Designing a small helical binder for a staphylococcal DUF4888 protein

The starting design is a 70-residue minibinder that lays two helices against a DUF4888 domain-containing protein from Staphylococcus, possibly a single domain of it. All structures and binding outcomes here are computed, and none comes from an experiment.

Target sequence: MWKNVRDALKEANIIDGNENETIDVNYKLKNGSENKISANGNSNGDFSKQNIDIESLTTINIKKVNISNFNERIDANNTWKNLTNKLKGQKIIKDGDKVTIHSKDQKDPKISGIVGQDFTEHKNYMLYKKDIDKITIN

Starting binder sequence: QAEEELFITEENIQNFQQQLQRLRQRLRNNQQRQGGSQEEQQGLEANIEMAEERLQGFQQQRQRLLRALA

Predicted structure:
């Protein structure tokens, strides 16, 4: 799970996949408890044993240090679609899930949509890549 | 379930402990060499702080899981 989430973030250009990134993947087990797997963006390990009874992914937290490109921007609409298509293709999320991309810049909107529905909002809205710090799945 | 969560937690602990060892060595090397960079120093300190925060969280999680298994 962690590696597939990391790869989806990198393919959506939310992260670069380097040591200056820490990716926390939070999940709910079928017994209702919560846990997380954390590693740096350049990790190649899959920390899950594949046999864990995971009910759902709940939150991805992203922390970045030593940012070298403060001006890189990404299109909010395309990023949401690319991320959710990759996560759905890995069966990590499903149709009907509400996915929200969060920015630590309070002026940015929450980029939120329902998997499986057309996502037409936030076209040409440019997010600073450095500001994306959380993705929630409901 | 708790045993598998403990295994994952212990793998995270080991990973961040090894990362901290490498980062701290890089910090010492930068401090001792002629031409050491203050920018590299600050970058390594930021990475160390981030790794220490994660390690502390997983150590606390390990204690919770050990209590659940007792």
């Amino acid at each position: 799970m962690w590696k597939n989430v990391r790869d989806a973030l990198k393919e959506a250009n939310i992260i670069d996949g380097n040591e200056n990134e820490t990716i926390d993947v939070n999940y709910k087990l079928k017994n209702g408890s919560e846990n997380k797997i954390s590693a740096n963006g350049n990790s190649n390990g899959d920390f899950s044993k594949q046999n864990i009874d995971i009910e759902s992914l709940t939150t991805i937290n992203i922390k970045k240090v030593n940012i070298s490109n403060f001006n890189e921007r990404i299109d909010a609409n395309n990023t949401w679609k690319n991320l959710t298509n990759k996560l759905k293709g890995q069966k990590i999320i499903k149709d009907g899930d509400k996915v929200t991309i969060h920015s630590k810049d309070q002026k940015d909107p929450k980029i939120s949509g329902i998997v499986g529905q057309d996502f037409t909002e936030h076209k040409n809205y440019m997010l600073y890549k450095k500001d994306i710090d959380k993705i929630t799945i409901n | 379930q708790a045993e598998e969560e403990l295994f994952i937690t212990e793998e995270n602990i080991q990973n961040f402990q090894q990362q901290l060892q490498r980062l701290r060595q890089r910090l010492r090397n930068n401090q001792q060499r002629q031409g050491g960079s203050q920018e590299e120093q600050q970058g390594l300190e930021a990475n160390i702080e981030m790794a220490e925060e994660r390690l502390q969280g997983f150590q606390q999680q390990r204690q919770r899981l050990l209590r659940a298994l007792a």

Along the binder's first helix, Glu5, Ile8 and Phe16 rest against target Asn35, Ile52 and Ser38, respectively. Binder Gln19 hydrogen-bonds to target Asn40, and binder Arg26 forms a salt bridge with target Glu19.

On the second helix, the backbone of Gly43 hydrogen-bonds to target Asn66, and binder Asn47 to target Asn20 and Asn66. Binder Ala46 and Met50 meet target Val65, with Met50 also covering target Thr22 and Lys63. Binder Arg54 pairs with target Asp24, and binder Phe58 lies over target Lys36 and Ser38. Each variant is built on and compared with the baseline, the best design up to that point.

Is F7Y deleterious to binding of the target? No, it is predicted to be neutral. Phe7, on the binder's first helix, only grazes target Lys49, and tyrosine makes no lasting contact. The added hydroxyl finds no steady partner, and the baseline keeps phenylalanine.

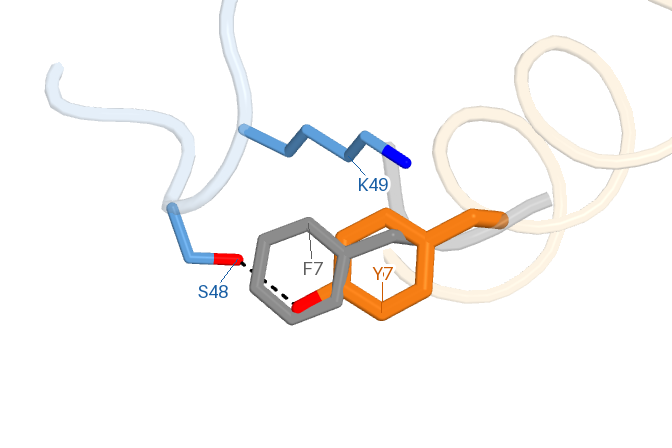
F7Y beside target Ser48 and Lys49, with the old side chain gray, the new one orange and target residues blue. In every panel, a dashed line is a polar contact in that particular model; the text follows the consensus of the predictions, so the two can differ.

How does binding shift, if at all, with N15Y? Predicted binding shifts sharply downward. Asn15, on the binder's first helix, just brushes target Ala39, and with tyrosine there the binder cannot be placed reliably. The ring may be hard to accommodate in this design, though so light a contact does not explain the loss. The substitution is dropped.

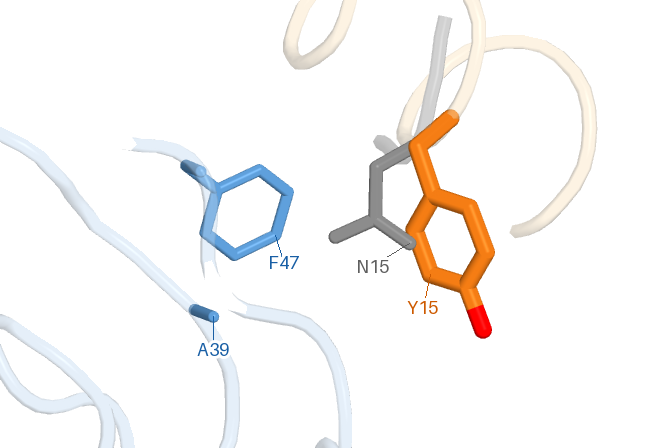
N15Y laid onto the earlier design's pose, near target Ala39 and Phe47.

What's the verdict on G43Y? Favourable: modelled binding improves. Glycine offers only a backbone hydrogen bond to target Asn66. Tyrosine keeps it, lies against target Glu19, Asn20 and Asn66, and hydrogen-bonds to the first two. Elsewhere, binder Glu11 gains contact with target Phe47, while binder Arg54 loses its packing against target Asp24. A large side chain plausibly helps by covering loop surface that glycine leaves bare, and it also suits a helix better. G43Y enters the baseline.

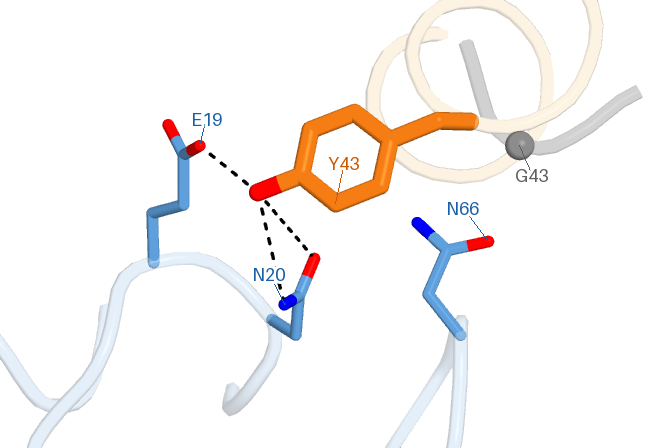
G43Y with target Glu19, Asn20 and Asn66.

Is I8N/R54Y deleterious? Yes, it is predicted to weaken binding, and the binder adopts a different pose. Position 8 leaves target Asn35 and Ile52 for Ser38, Ala39 and a hydrogen bond to Asn40. Position 54 gives up target Thr22 and the Asp24 salt bridge, settling among Ile37, Phe47, Ser48 and Ile52 and bonding to the Gln50 backbone. Losing a hydrophobic contact or a charge pair could each unsettle the original arrangement, so neither substitution can be singled out. Neither is kept.

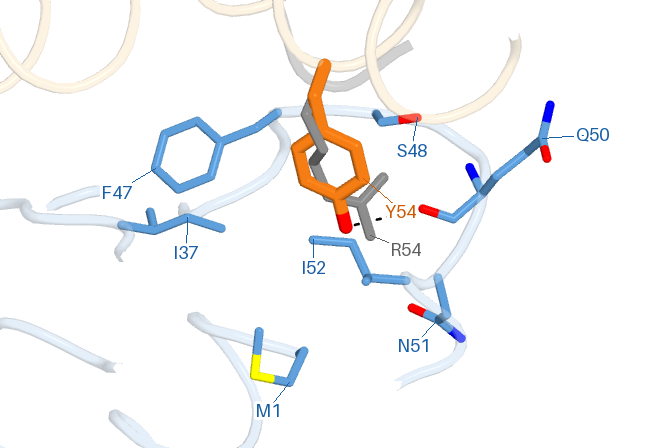
R54Y with the old binder laid onto the new pose, among target residues including Ile37, Phe47, Ser48, Gln50 and Ile52.

Which way, if any, does I8Y/N12F move binding? It moves far downward in the prediction, with no dependable pose. In the baseline, binder Ile8 touches target Asn35 and Ile52, and binder Asn12 hydrogen-bonds to the backbone of target Lys36 and Ser38. Phenylalanine's side chain cannot make those bonds, and two rings a helical turn apart may crowd the strand. Their separate effects are unknown, and both are discarded.

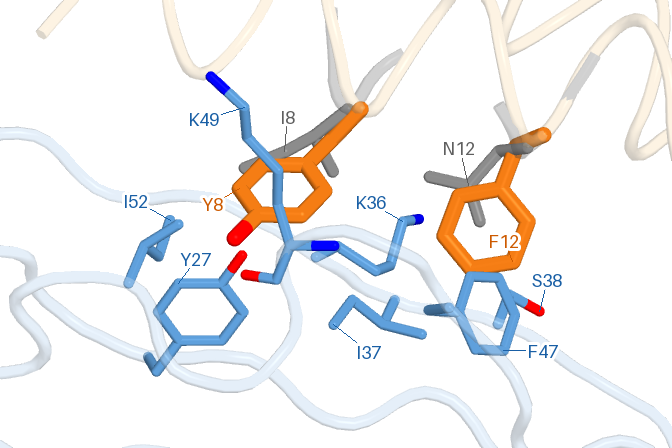
I8Y/N12F laid onto the earlier design's pose, with target residues including Lys36, Ile37, Ser38 and Ile52.

What's the verdict on F16Y? Unfavourable, with weaker predicted binding. Phe16, on the first helix, sits against target Ser38, whereas the tyrosine variant has no well-defined placement. One possible reason is that the hydroxyl lacks room or a bonding partner at the interface. Phenylalanine stays.

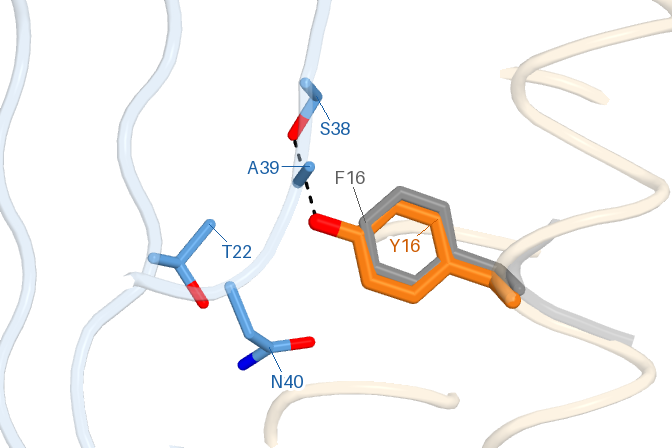
F16Y near target Thr22, Ser38, Ala39 and Asn40.

Does A51N/R54K harm binding? No, it is predicted to be strongly advantageous. On the second helix, Ala51 has no stable contact, while asparagine reaches target Asn40 with a hydrogen bond. Lys54 preserves arginine's contact with target Thr22 and its salt bridge to Asp24. Binder Phe16 also gains target Thr22 and Ala39, and binder Met50 gains target Glu21, although binder Glu11 and Ala46 lose touch with target Phe47 and Val65. The new hydrogen bond is an appealing explanation, but the credit belongs to the pair, and both join the baseline.

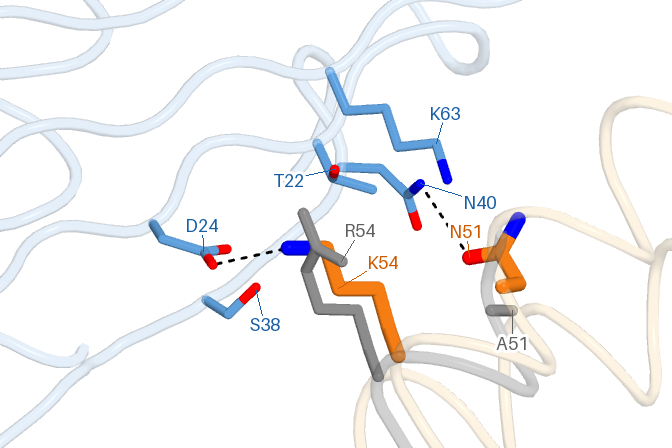
A51N/R54K with target Thr22, Asp24, Ser38, Asn40 and Lys63.

How does binding respond to N47R? Computed binding falls steeply. Asn47, on the binder's second helix, hydrogen-bonds to target Asn20 and the backbone of target Glu19. With arginine, no trustworthy pose emerges. A short amide probably fits this loop in a way that a long, charged side chain cannot, even with an acidic residue nearby. Asparagine is retained.

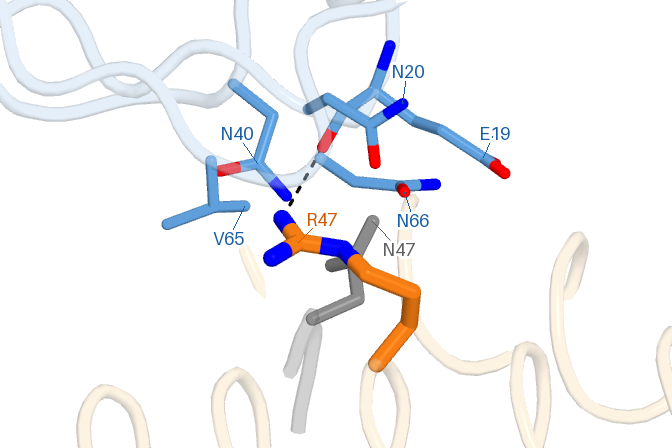
N47R near target Glu19, Asn20, Asn40, Val65 and Asn66.

What's the verdict on E4F/N51T? Very unfavourable, with much weaker predicted binding and no reliable placement. In the baseline, binder Glu4 leans on target Ile52 and binder Asn51 bonds to target Asn40. The shorter, branched threonine may miss that bond, but the bulky ring at position 4 could also be responsible. Neither goes forward.

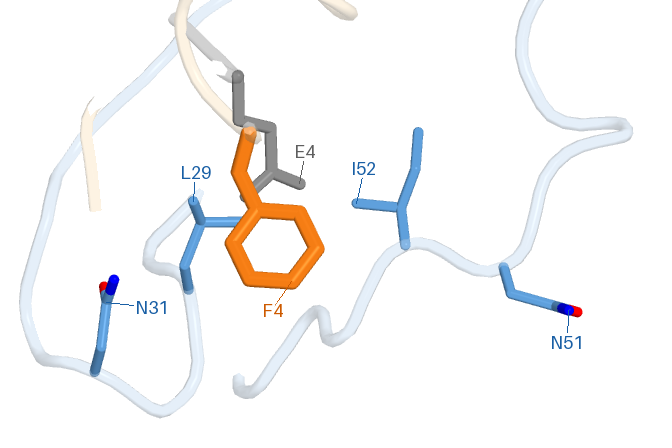
E4F near target Leu29, Asn31, Asn51 and Ile52.

Is E11K/Q19G deleterious? Yes, according to the prediction. On the first helix, Glu11 only skims target Phe47 and Gln50, and lysine makes firmer contact with Phe47. However, replacing binder Gln19 with glycine removes a contact with target Asn40, and binder Glu4 loses target Ile52. Glycine may also loosen the helix, though its effect cannot be separated from the charge reversal. The baseline stands.

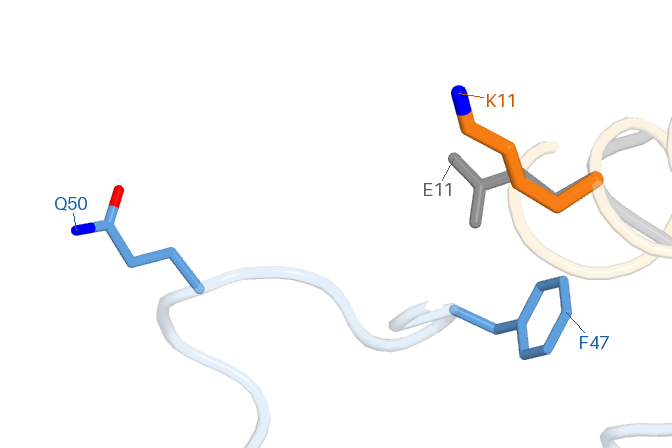
E11K with target Phe47 and Gln50.

How does binding shift with N15Y on the present baseline? Predicted binding shifts upward. Binder Asn15 now touches target Phe47. Tyrosine extends across target Ala39, Ser43 and Phe47 and hydrogen-bonds to both the backbone and side chain of target Asn40. Binder Ile8 trades target Asn35 for Ile37, binder Glu4 leaves target Ile52, and binder Asn12 loses its bond to the target Lys36 backbone.

The same substitution is strongly unfavourable in the modelled starting design. The intervening changes at binder positions 43, 51 and 54 may seat the helix so that both ring and hydroxyl find partners. This time N15Y is carried forward.

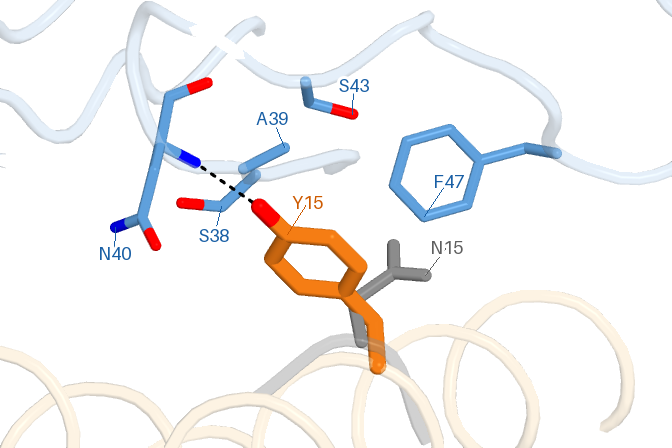
N15Y with target Ser38, Ala39, Asn40, Ser43 and Phe47.

What's the verdict on E11S? Neutral: expected binding is essentially unchanged. Binder Glu11 now lies against target Phe47 and Ser48 and hydrogen-bonds to the backbone and side chain of Ser48. Serine keeps none of this, which suggests these contacts add little net benefit, perhaps because water competes for the bonds. Glutamate remains.

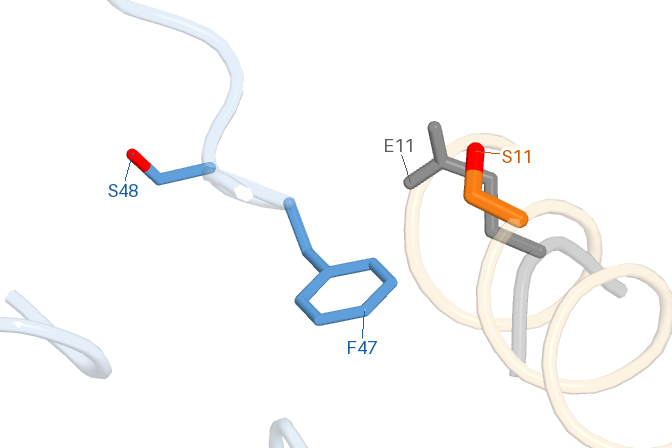
E11S beside target Phe47 and Ser48.

Does L23M weaken binding? No, the modelled effect is neutral. Leu23, on the first helix, hardly reaches target Glu19, while the longer methionine rests against it. Binder Ile8 also gains target Lys49, and binder Asn47 gains a bond to the target Glu19 backbone. These additions bring no clear advantage, so leucine stays.

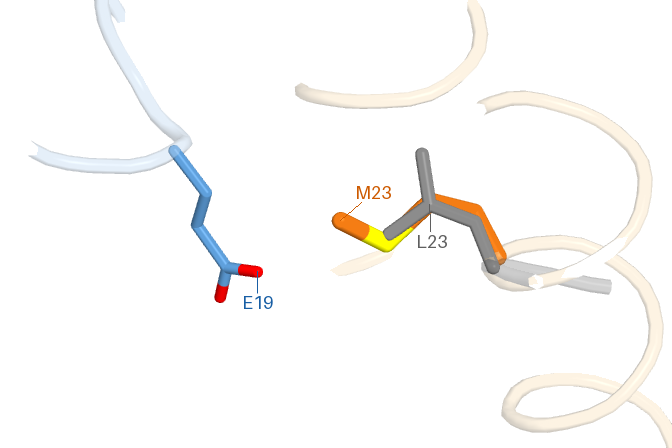
L23M beside target Glu19.

What happens to binding with Q1L/M50K? It drops sharply in the prediction, and the pose shifts. Gln1, at the binder's tip, scarcely meets target Asn31, and leucine holds no contact. Binder Met50 spans target Asn20, Glu21, Thr22, Lys63 and Val65, all of which lysine abandons. Binder Ile8 loses target Ile37, and the salt bridge from binder Glu53 to target Lys63 breaks. Putting a positive charge into a packed site beside target Lys63 is the likelier cause, though it is not tested alone. Both substitutions are dropped.

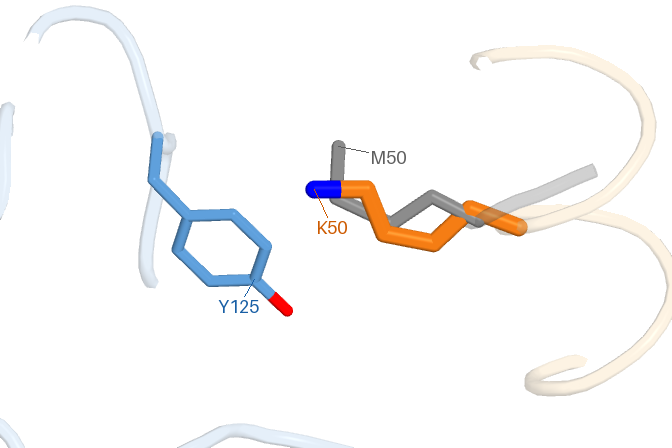
M50K with the old binder laid onto the new pose, near target Tyr125.

What's the verdict on F7Q? Strongly unfavourable for predicted binding. Binder Phe7 now sits against target Ser48, and the glutamine variant finds no convincing pose. Since tyrosine is tolerated in the starting design, an aromatic ring may matter here, possibly for the binder's own packing. The small target contact alone hardly explains the loss. Phenylalanine is kept.

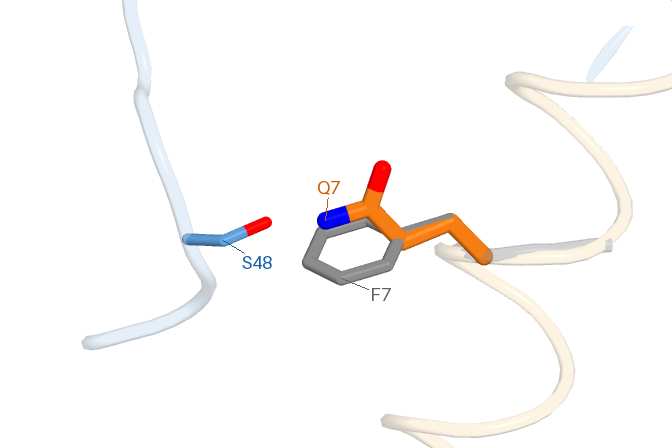
F7Q laid onto the earlier design's pose, beside target Ser48.

Is E5Q deleterious? No, it is computed to be neutral. Both side chains touch target Asn35 from the binder's first helix, and glutamine adds a hydrogen bond to the target Glu34 backbone. Neither the negative charge nor the extra bond appears decisive, and the baseline is unchanged.

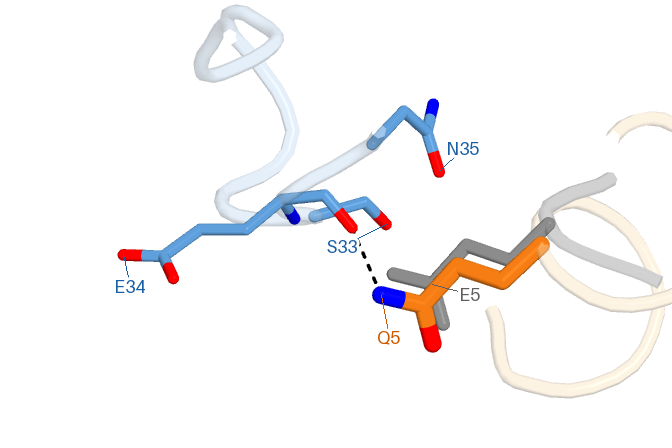
E5Q with target Ser33, Glu34 and Asn35.

How does binding shift, if at all, with L23M/Y43R? Predicted binding hardly shifts. Met23 only brushes target Glu19 and Asn40. Arg43 keeps the packing and backbone bond to target Asn66 but loses tyrosine's contacts with target Glu19 and Asn20, while binder Asn47 gains a bond to target Asn66. Because L23M alone is neutral, arginine seems an acceptable replacement, suggesting that a substantial side chain against target Asn66 matters more than tyrosine's particular bonds. Neither substitution is adopted.

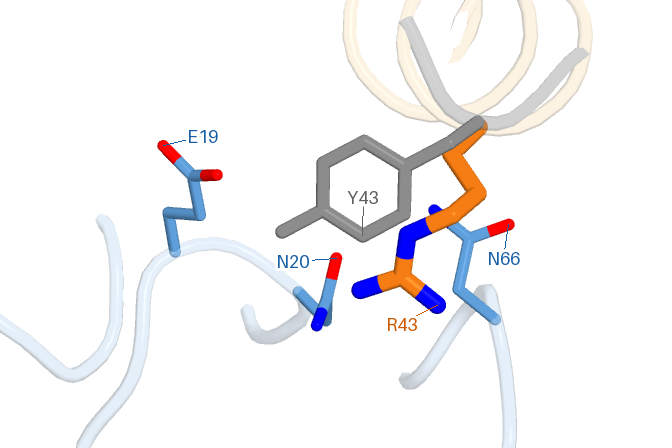
Y43R with target Glu19, Asn20 and Asn66.

The best design overall carries N15Y/G43Y/A51N/R54K. It is predicted to bind far better than the starting design, with a confidently modelled interface.

Final binder sequence: QAEEELFITEENIQYFQQQLQRLRQRLRNNQQRQGGSQEEQQYLEANIEMNEEKLQGFQQQRQRLLRALA

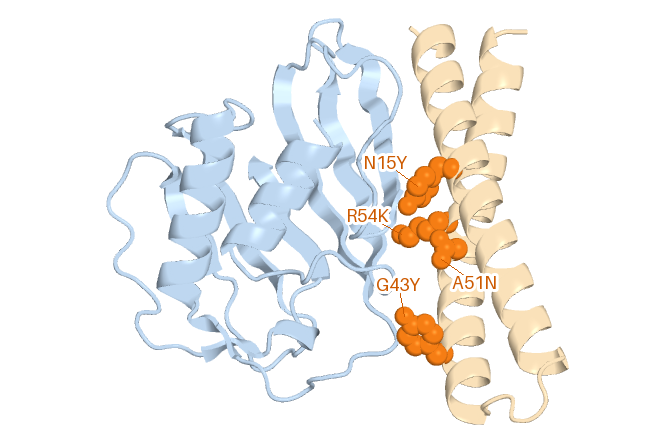
The whole final complex, with the target pale blue, the binder pale orange and side chains that differ from the start as orange spheres.

For this target, the predictions favour a second helix with a large side chain at position 43 against target Asn66, a short amide at 47 for target Asn20, and methionine at 50 over target Thr22, Lys63 and Val65. They favour Asn51 and Lys54 together, bonding to target Asn40 and pairing with target Asp24. On the first helix, they favour an aromatic ring at 7 and phenylalanine at 16 against target Ser38. Tyrosine at 15, between target Asn40 and Phe47, helps only with the second-helix substitutions in place. Binder Ile8 and Asn12 seem worth preserving along the target's Ile37–Ser38 strand, although they are changed only in pairs.

Binder positions 5, 11 and 23 tolerate the single substitutions tried, showing that contacts gained or lost need not alter predicted binding. The predictions argue against glutamine at 7, tyrosine at 16 and arginine at 47. With less certainty, because the evidence comes from paired substitutions, they also discourage glycine at 19, lysine at 50, threonine at 51 and losing the positive charge at 54.